The target is an anti-sigma factor antagonist from Streptosporangiaceae, possibly a single domain of it: MDPSSCTHPLWMVCRVTGEVDIATAHALREHLLTALDQPGHRILLDLSAVTFMDASGLDVLVFVKRMAVRRGGALRLLAPPAAICRLLTASGLLGHFAMSHELEAPEQTELILPAT

The starting binder is a nanobody, numbered sequentially along its chain: DVQLVESGGGLVNPGGSLRLSCAASGRSISGDIMGWFRQAPGKEREFVVAIFRGVSLPDAVSLEGRFTISRDNAKNTVYLQINSLRPEDTAVYYCASFRPRGGIVPVSAGSPDYWGQGTLVTVSS

All structures and binding effects here come from computation rather than measurement.

## Phe52 to Pro

In the binder's CDR2, Phe52 rests against the target's Val13, Leu44, Asp46 and Leu78. What happens when it becomes Pro?

The swap is predicted to weaken binding sharply, and no reliable complex emerges. Proline probably leaves this mostly hydrophobic patch uncovered and may distort the loop.

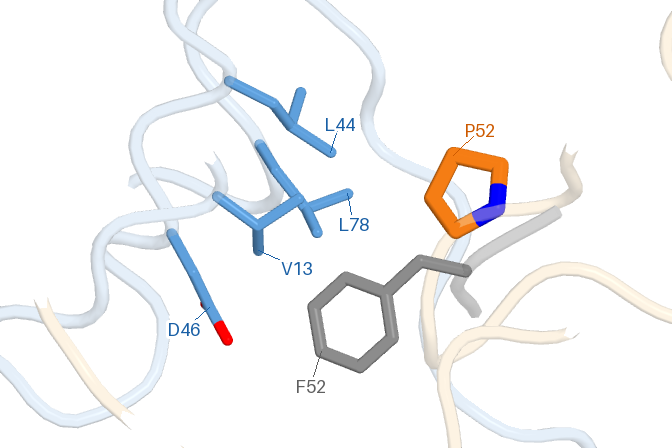
Phe52 to Pro, overlaid on the earlier pose by Val13, Leu44, Asp46 and Leu78, with the old side chain gray, the new one orange and target residues blue. Throughout, dashed lines are the polar contacts of just the one model drawn; a bond that most other predictions lack is treated as absent in the text.

## Phe52 to Tyr

How does Tyr fare on the patch that Phe52 covers?

It is predicted to strengthen binding, and this mutant becomes the running best. The ring keeps its contacts, and a hydrogen bond forms to the target's Asp46. The added hydroxyl likely suits this polar edge of the patch.

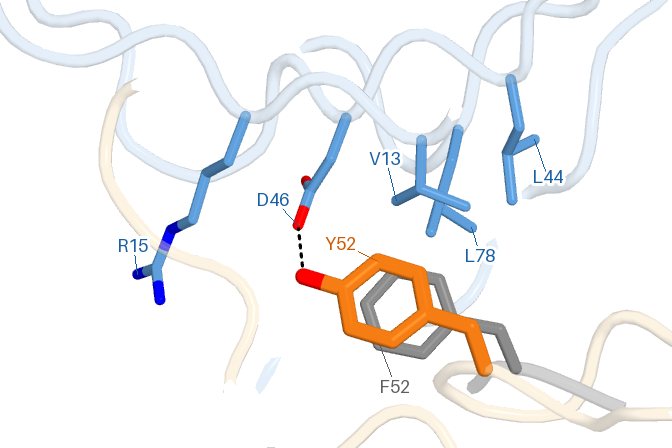
Phe52 to Tyr, with the target's Val13, Arg15, Leu44, Asp46 and Leu78.

## Pro58 to Asp

Pro58 in CDR2 makes backbone hydrogen bonds to the target's Trp11 and Arg42. What does Asp do here?

Predicted binding strengthens, so Asp58 joins Tyr52 in the running best. The backbone bonds remain, and the binder's Asp59 now touches the target's Pro9. Asp58 gains no contact itself, so the benefit may come from releasing proline's constraint on the backbone.

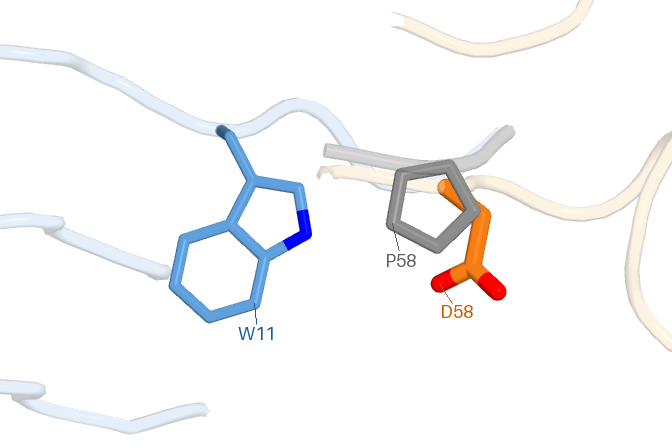
Pro58 to Asp, beside the target's Trp11.

## Tyr52 to Arg

Tyr52 covers the target's Val13, Leu44 and Leu78 and bonds to Asp46. What if Arg takes its place?

Binding is predicted to weaken greatly, and the model finds no dependable pose. Arginine could in principle pair with Asp46, but a flexible, charged chain is probably a poor substitute for a ring on hydrophobic residues.

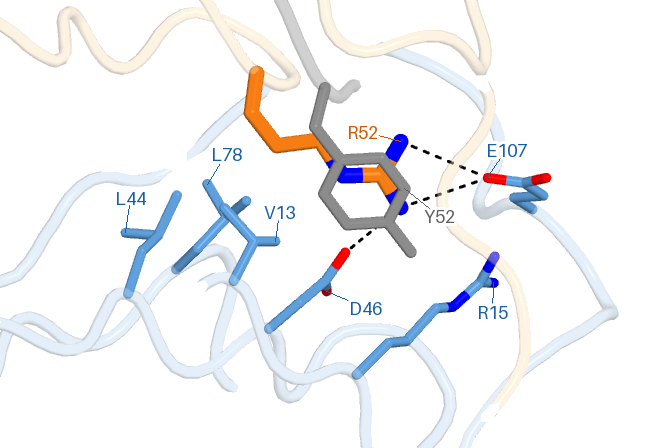
Tyr52 to Arg, with the target's Val13, Arg15, Leu44, Asp46, Leu78 and Glu107.

## Pro106 to Leu

Pro106 in CDR3 lies against the target's Met12. How does Leu compare?

This swap is predicted to weaken binding. Leucine reaches the target's Leu10 and Gln38 as well as Met12, but the binder shifts. Proline may help position its neighbors, Val105 and Val107, which pair with the target's backbone.

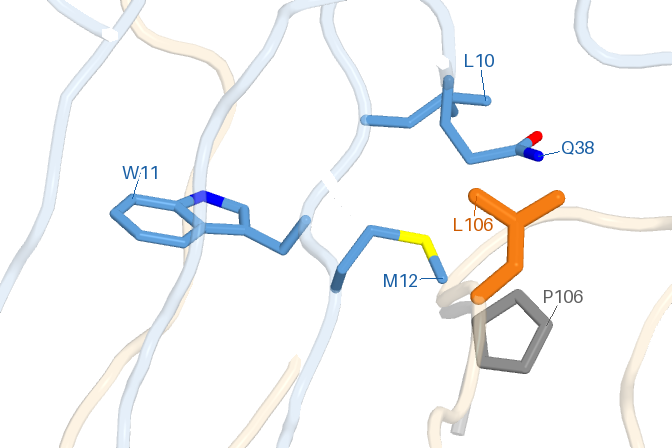
Pro106 to Leu, among the target's Leu10, Trp11, Met12 and Gln38.

## Leu57 to Ala

Leu57 in CDR2 nestles against the target's Trp11 and Leu44. What follows from shortening it to Ala?

A large loss of binding is predicted, with no convincing docked arrangement. A methyl group is probably too short to bridge these hydrophobic side chains.

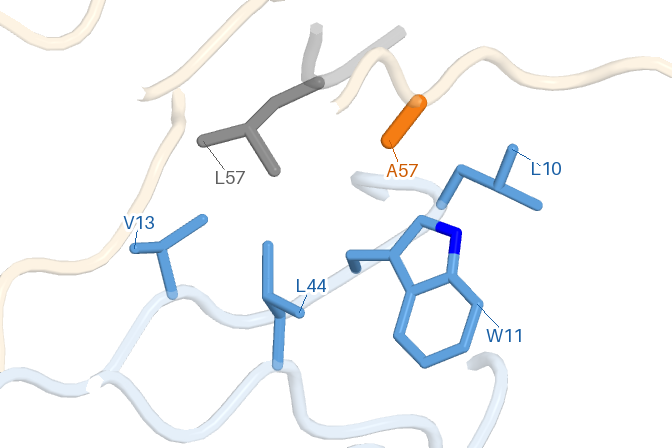
Leu57 to Ala, near the target's Leu10, Trp11, Val13 and Leu44.

## Ser108 to Glu

Ser108 in CDR3 only grazes the target's Leu10. What does Glu change?

Predicted binding stays about level, and Ser108 is retained. Glutamate leans on Leu10, while the binder's Val55 gains the target's Leu78 and its Asp59 leaves Pro9. The new charge finds no partner, which may explain the lack of effect.

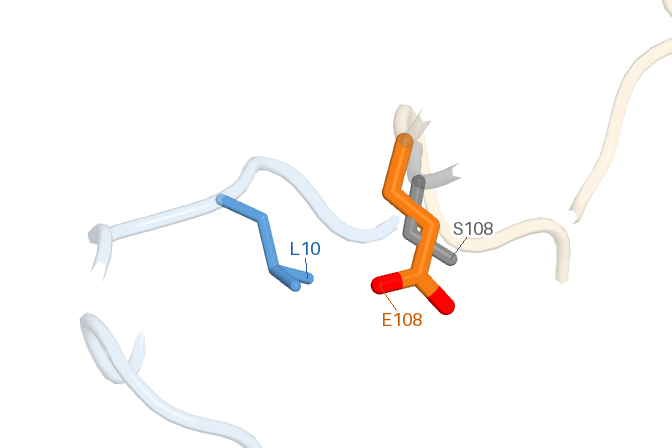
Ser108 to Glu, next to the target's Leu10.

## Val105 to Thr

Val105 in CDR3 pairs backbone to backbone with the target's Val13. What comes of a swap to Thr?

The prediction hardly moves, so Val105 stays. The pairing survives, and the binder's Gly103 adds a backbone bond to the target's Arg15. Threonine has valine's branched shape and likely supports the same extended backbone.

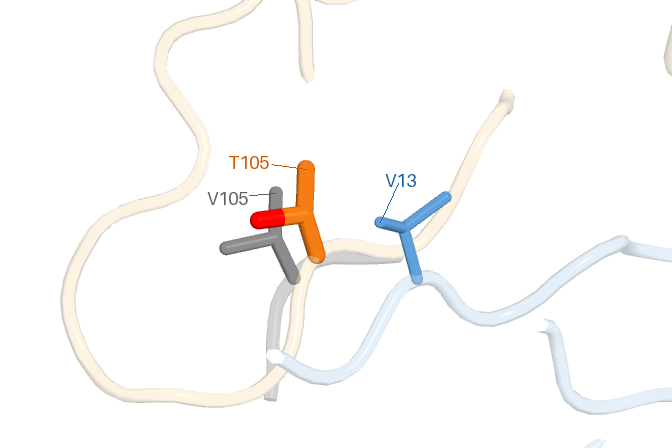
Val105 to Thr, alongside the target's Val13.

## Tyr52 to Ile

How does Ile do in place of Tyr52, which spans the target's Val13, Leu44, Asp46 and Leu78?

The mutant is predicted to bind far more weakly. The pose moves, and isoleucine touches only Leu78. Being hydrophobic seems insufficient without the reach and flat face of a ring.

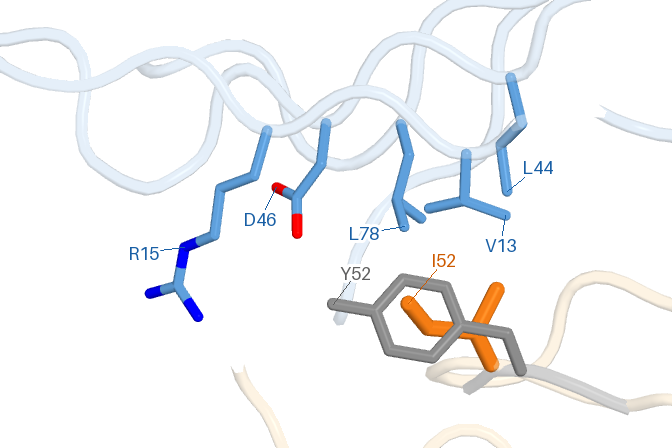
Tyr52 to Ile, with the target's Val13, Arg15, Leu44, Asp46 and Leu78.

## Val55 to Gly

Val55 in CDR2 sits on the target's Leu44. What happens when Gly removes the side chain?

The swap is predicted to weaken binding severely, leaving no trustworthy pose. Lost hydrophobic contact and a looser loop could both contribute.

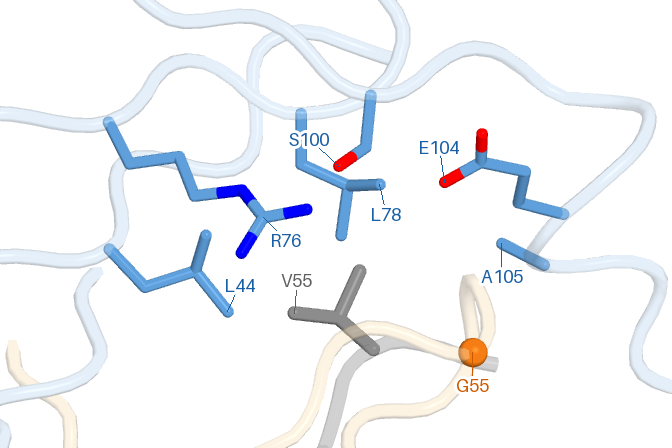
Val55 to Gly, overlaid on the earlier pose near the target's Leu44, Arg76, Leu78, Ser100, Glu104 and Ala105.

## Leu57 to Phe

What if Leu57, lodged against the target's Trp11 and Leu44, grows to Phe?

Weaker binding is predicted. The ring keeps both partners, but the binder shifts: its Val55, Asp58 and Asp59 lose the target's Leu44, Arg42 and Pro9, respectively. The extra bulk probably pushes the loop out of place.

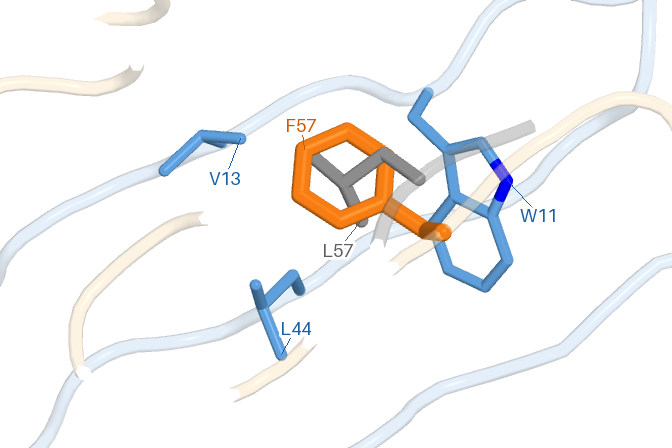
Leu57 to Phe, by the target's Trp11, Val13 and Leu44.

## Arg53 to Gly

Arg53 in CDR2 forms a salt bridge with the target's Asp46, bonds to Ser48 and touches Leu78. How does Gly fare?

Binding is predicted to be much the same, and the running best keeps Arg53. Glycine gives up those contacts and just brushes the target's Glu102 and Leu103, while the binder's Gly103 bonds to the backbone of the target's Arg15. The contacts do not readily explain why so little is lost.

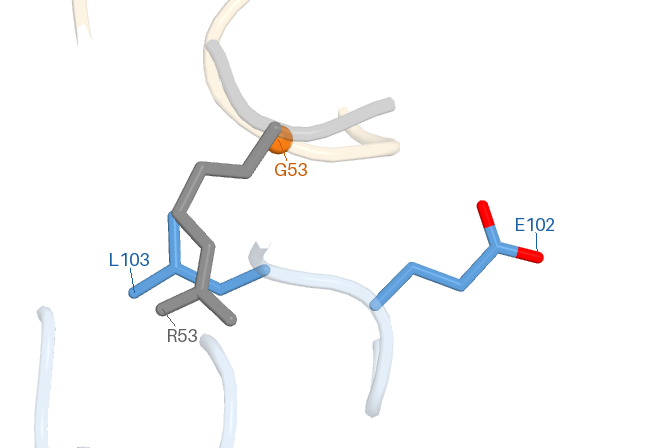
Arg53 to Gly, with the old binder overlaid on the new pose near the target's Glu102 and Leu103.

## Tyr52 to Ser

Tyr52 lies on the target's hydrophobic patch and bonds to Asp46. What does Ser, which also has a hydroxyl, do there?

Predicted binding falls steeply, and no credible complex forms. The hydroxyl seems useful only with a ring to cover the patch and carry it to Asp46.

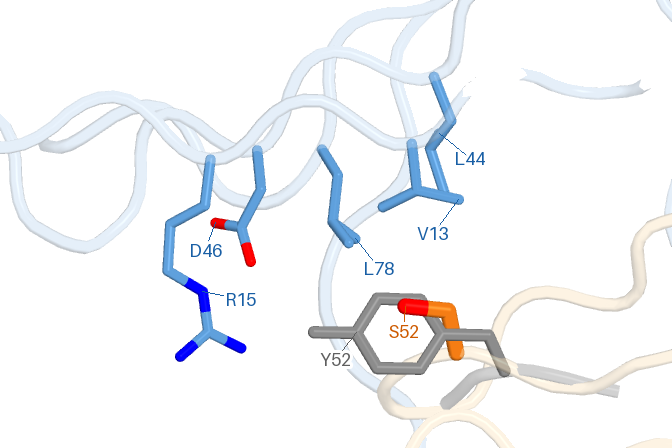
Tyr52 to Ser, with the target's Val13, Arg15, Leu44, Asp46 and Leu78.

## Leu57 to Ile

Leu57 touches the target's Trp11 and Leu44. How does its isomer Ile compare?

It is predicted to weaken binding. Isoleucine keeps Trp11 but loses Leu44, the pose shifts, and the binder's Asp58 drops its backbone bonds to the target's Trp11 and Arg42. Together with Ala and Phe, this suggests a site sensitive to both size and branching.

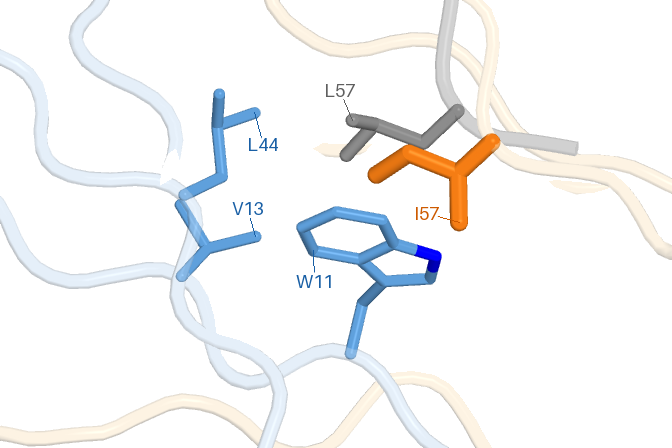
Leu57 to Ile, by the target's Trp11, Val13 and Leu44.

## Asp58 to Tyr

Asp58 holds the target's Trp11 and Arg42 through backbone bonds. What is the effect of Tyr?

There is little predicted change, so Asp58 remains. Both bonds persist, although the pose shifts and the binder's Asp59 leaves the target's Pro9. The earlier gain here therefore probably owes more to removing proline than to adding charge.

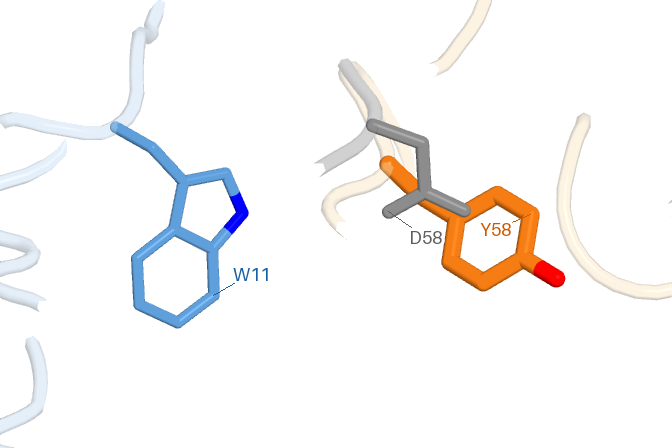
Asp58 to Tyr, beside the target's Trp11.

## Pro100 to Met

Pro100 in CDR3 makes only glancing contact with the target's Val13 and Arg15. What happens with Met?

The swap is predicted to strengthen binding and enters the running best. Methionine settles onto both residues. The binder's Gly103 gains a backbone bond to Arg15, while its Ile104 loses the target's Met12 and Ala35. That Gly103 bond also appears in mutants with no benefit, so methionine's longer reach is the likelier cause.

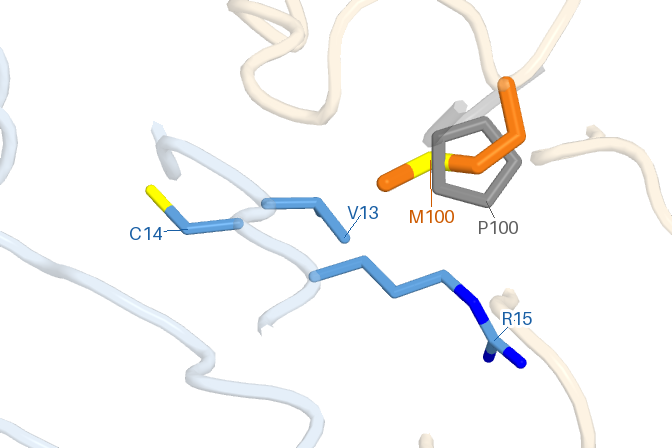
Pro100 to Met, with the target's Val13, Cys14 and Arg15.

## Ser28 to Thr

Ser28 in CDR1 has no lasting contact with the target. What does a swap to Thr bring?

Predicted binding is essentially unchanged, and Ser28 stays. Threonine also makes no steady contact, so its extra methyl likely has nothing to act on.

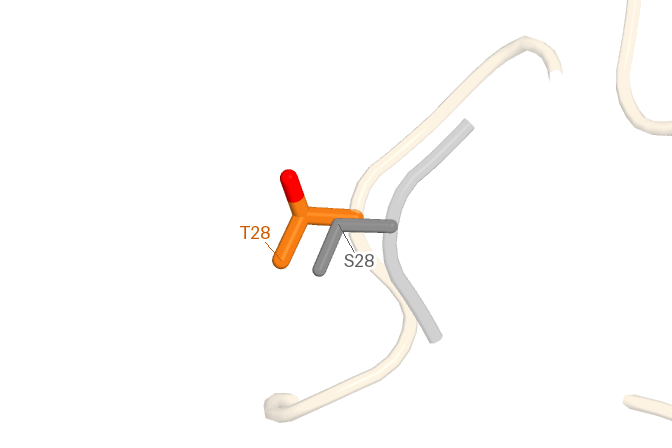
Ser28 to Thr, with no target residue near enough to draw.

## What the target wants

The best design carries Phe52 to Tyr, Pro58 to Asp and Pro100 to Met, and is predicted to bind far more strongly than the start, with a confidently modelled interface: DVQLVESGGGLVNPGGSLRLSCAASGRSISGDIMGWFRQAPGKEREFVVAIYRGVSLDDAVSLEGRFTISRDNAKNTVYLQINSLRPEDTAVYYCASFRMRGGIVPVSAGSPDYWGQGTLVTVSS

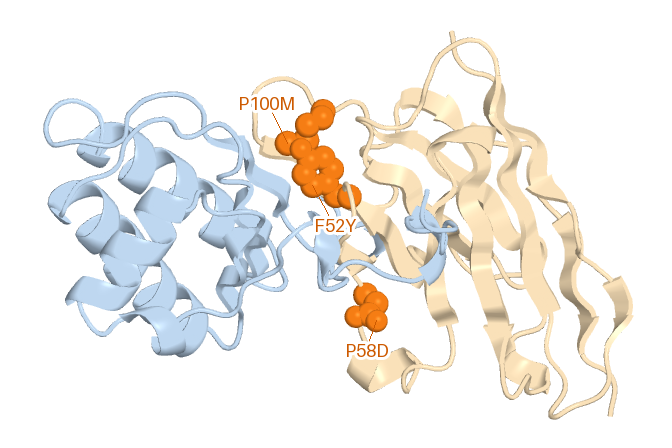
The final complex, with the target pale blue, the binder pale orange and the changed side chains as orange spheres.

The predictions favor a CDR2 that fits closely over the target's Trp11, Val13, Leu44 and Leu78. Binder position 52 wants an aromatic ring, preferably Tyr for its bond to the target's Asp46. Position 57 prefers Leu, and position 55 does far better with Val than Gly. Position 58 works through its backbone, with Asp and Tyr about equal.

In CDR3, the binder's Gly103, Val105 and Val107 pair with the backbone of the target's Arg15, Val13 and Trp11. Pro is favored over Leu at binder position 106, and the long, nonpolar Met over Pro at 100. Binder positions 28, 53, 105 and 108 tolerate the swaps tried, even where a salt bridge is lost.

The predictions argue most strongly against losing the ring at 52 or cutting back the side chains at 55 and 57, and they also disfavor extra bulk or different branching at 57.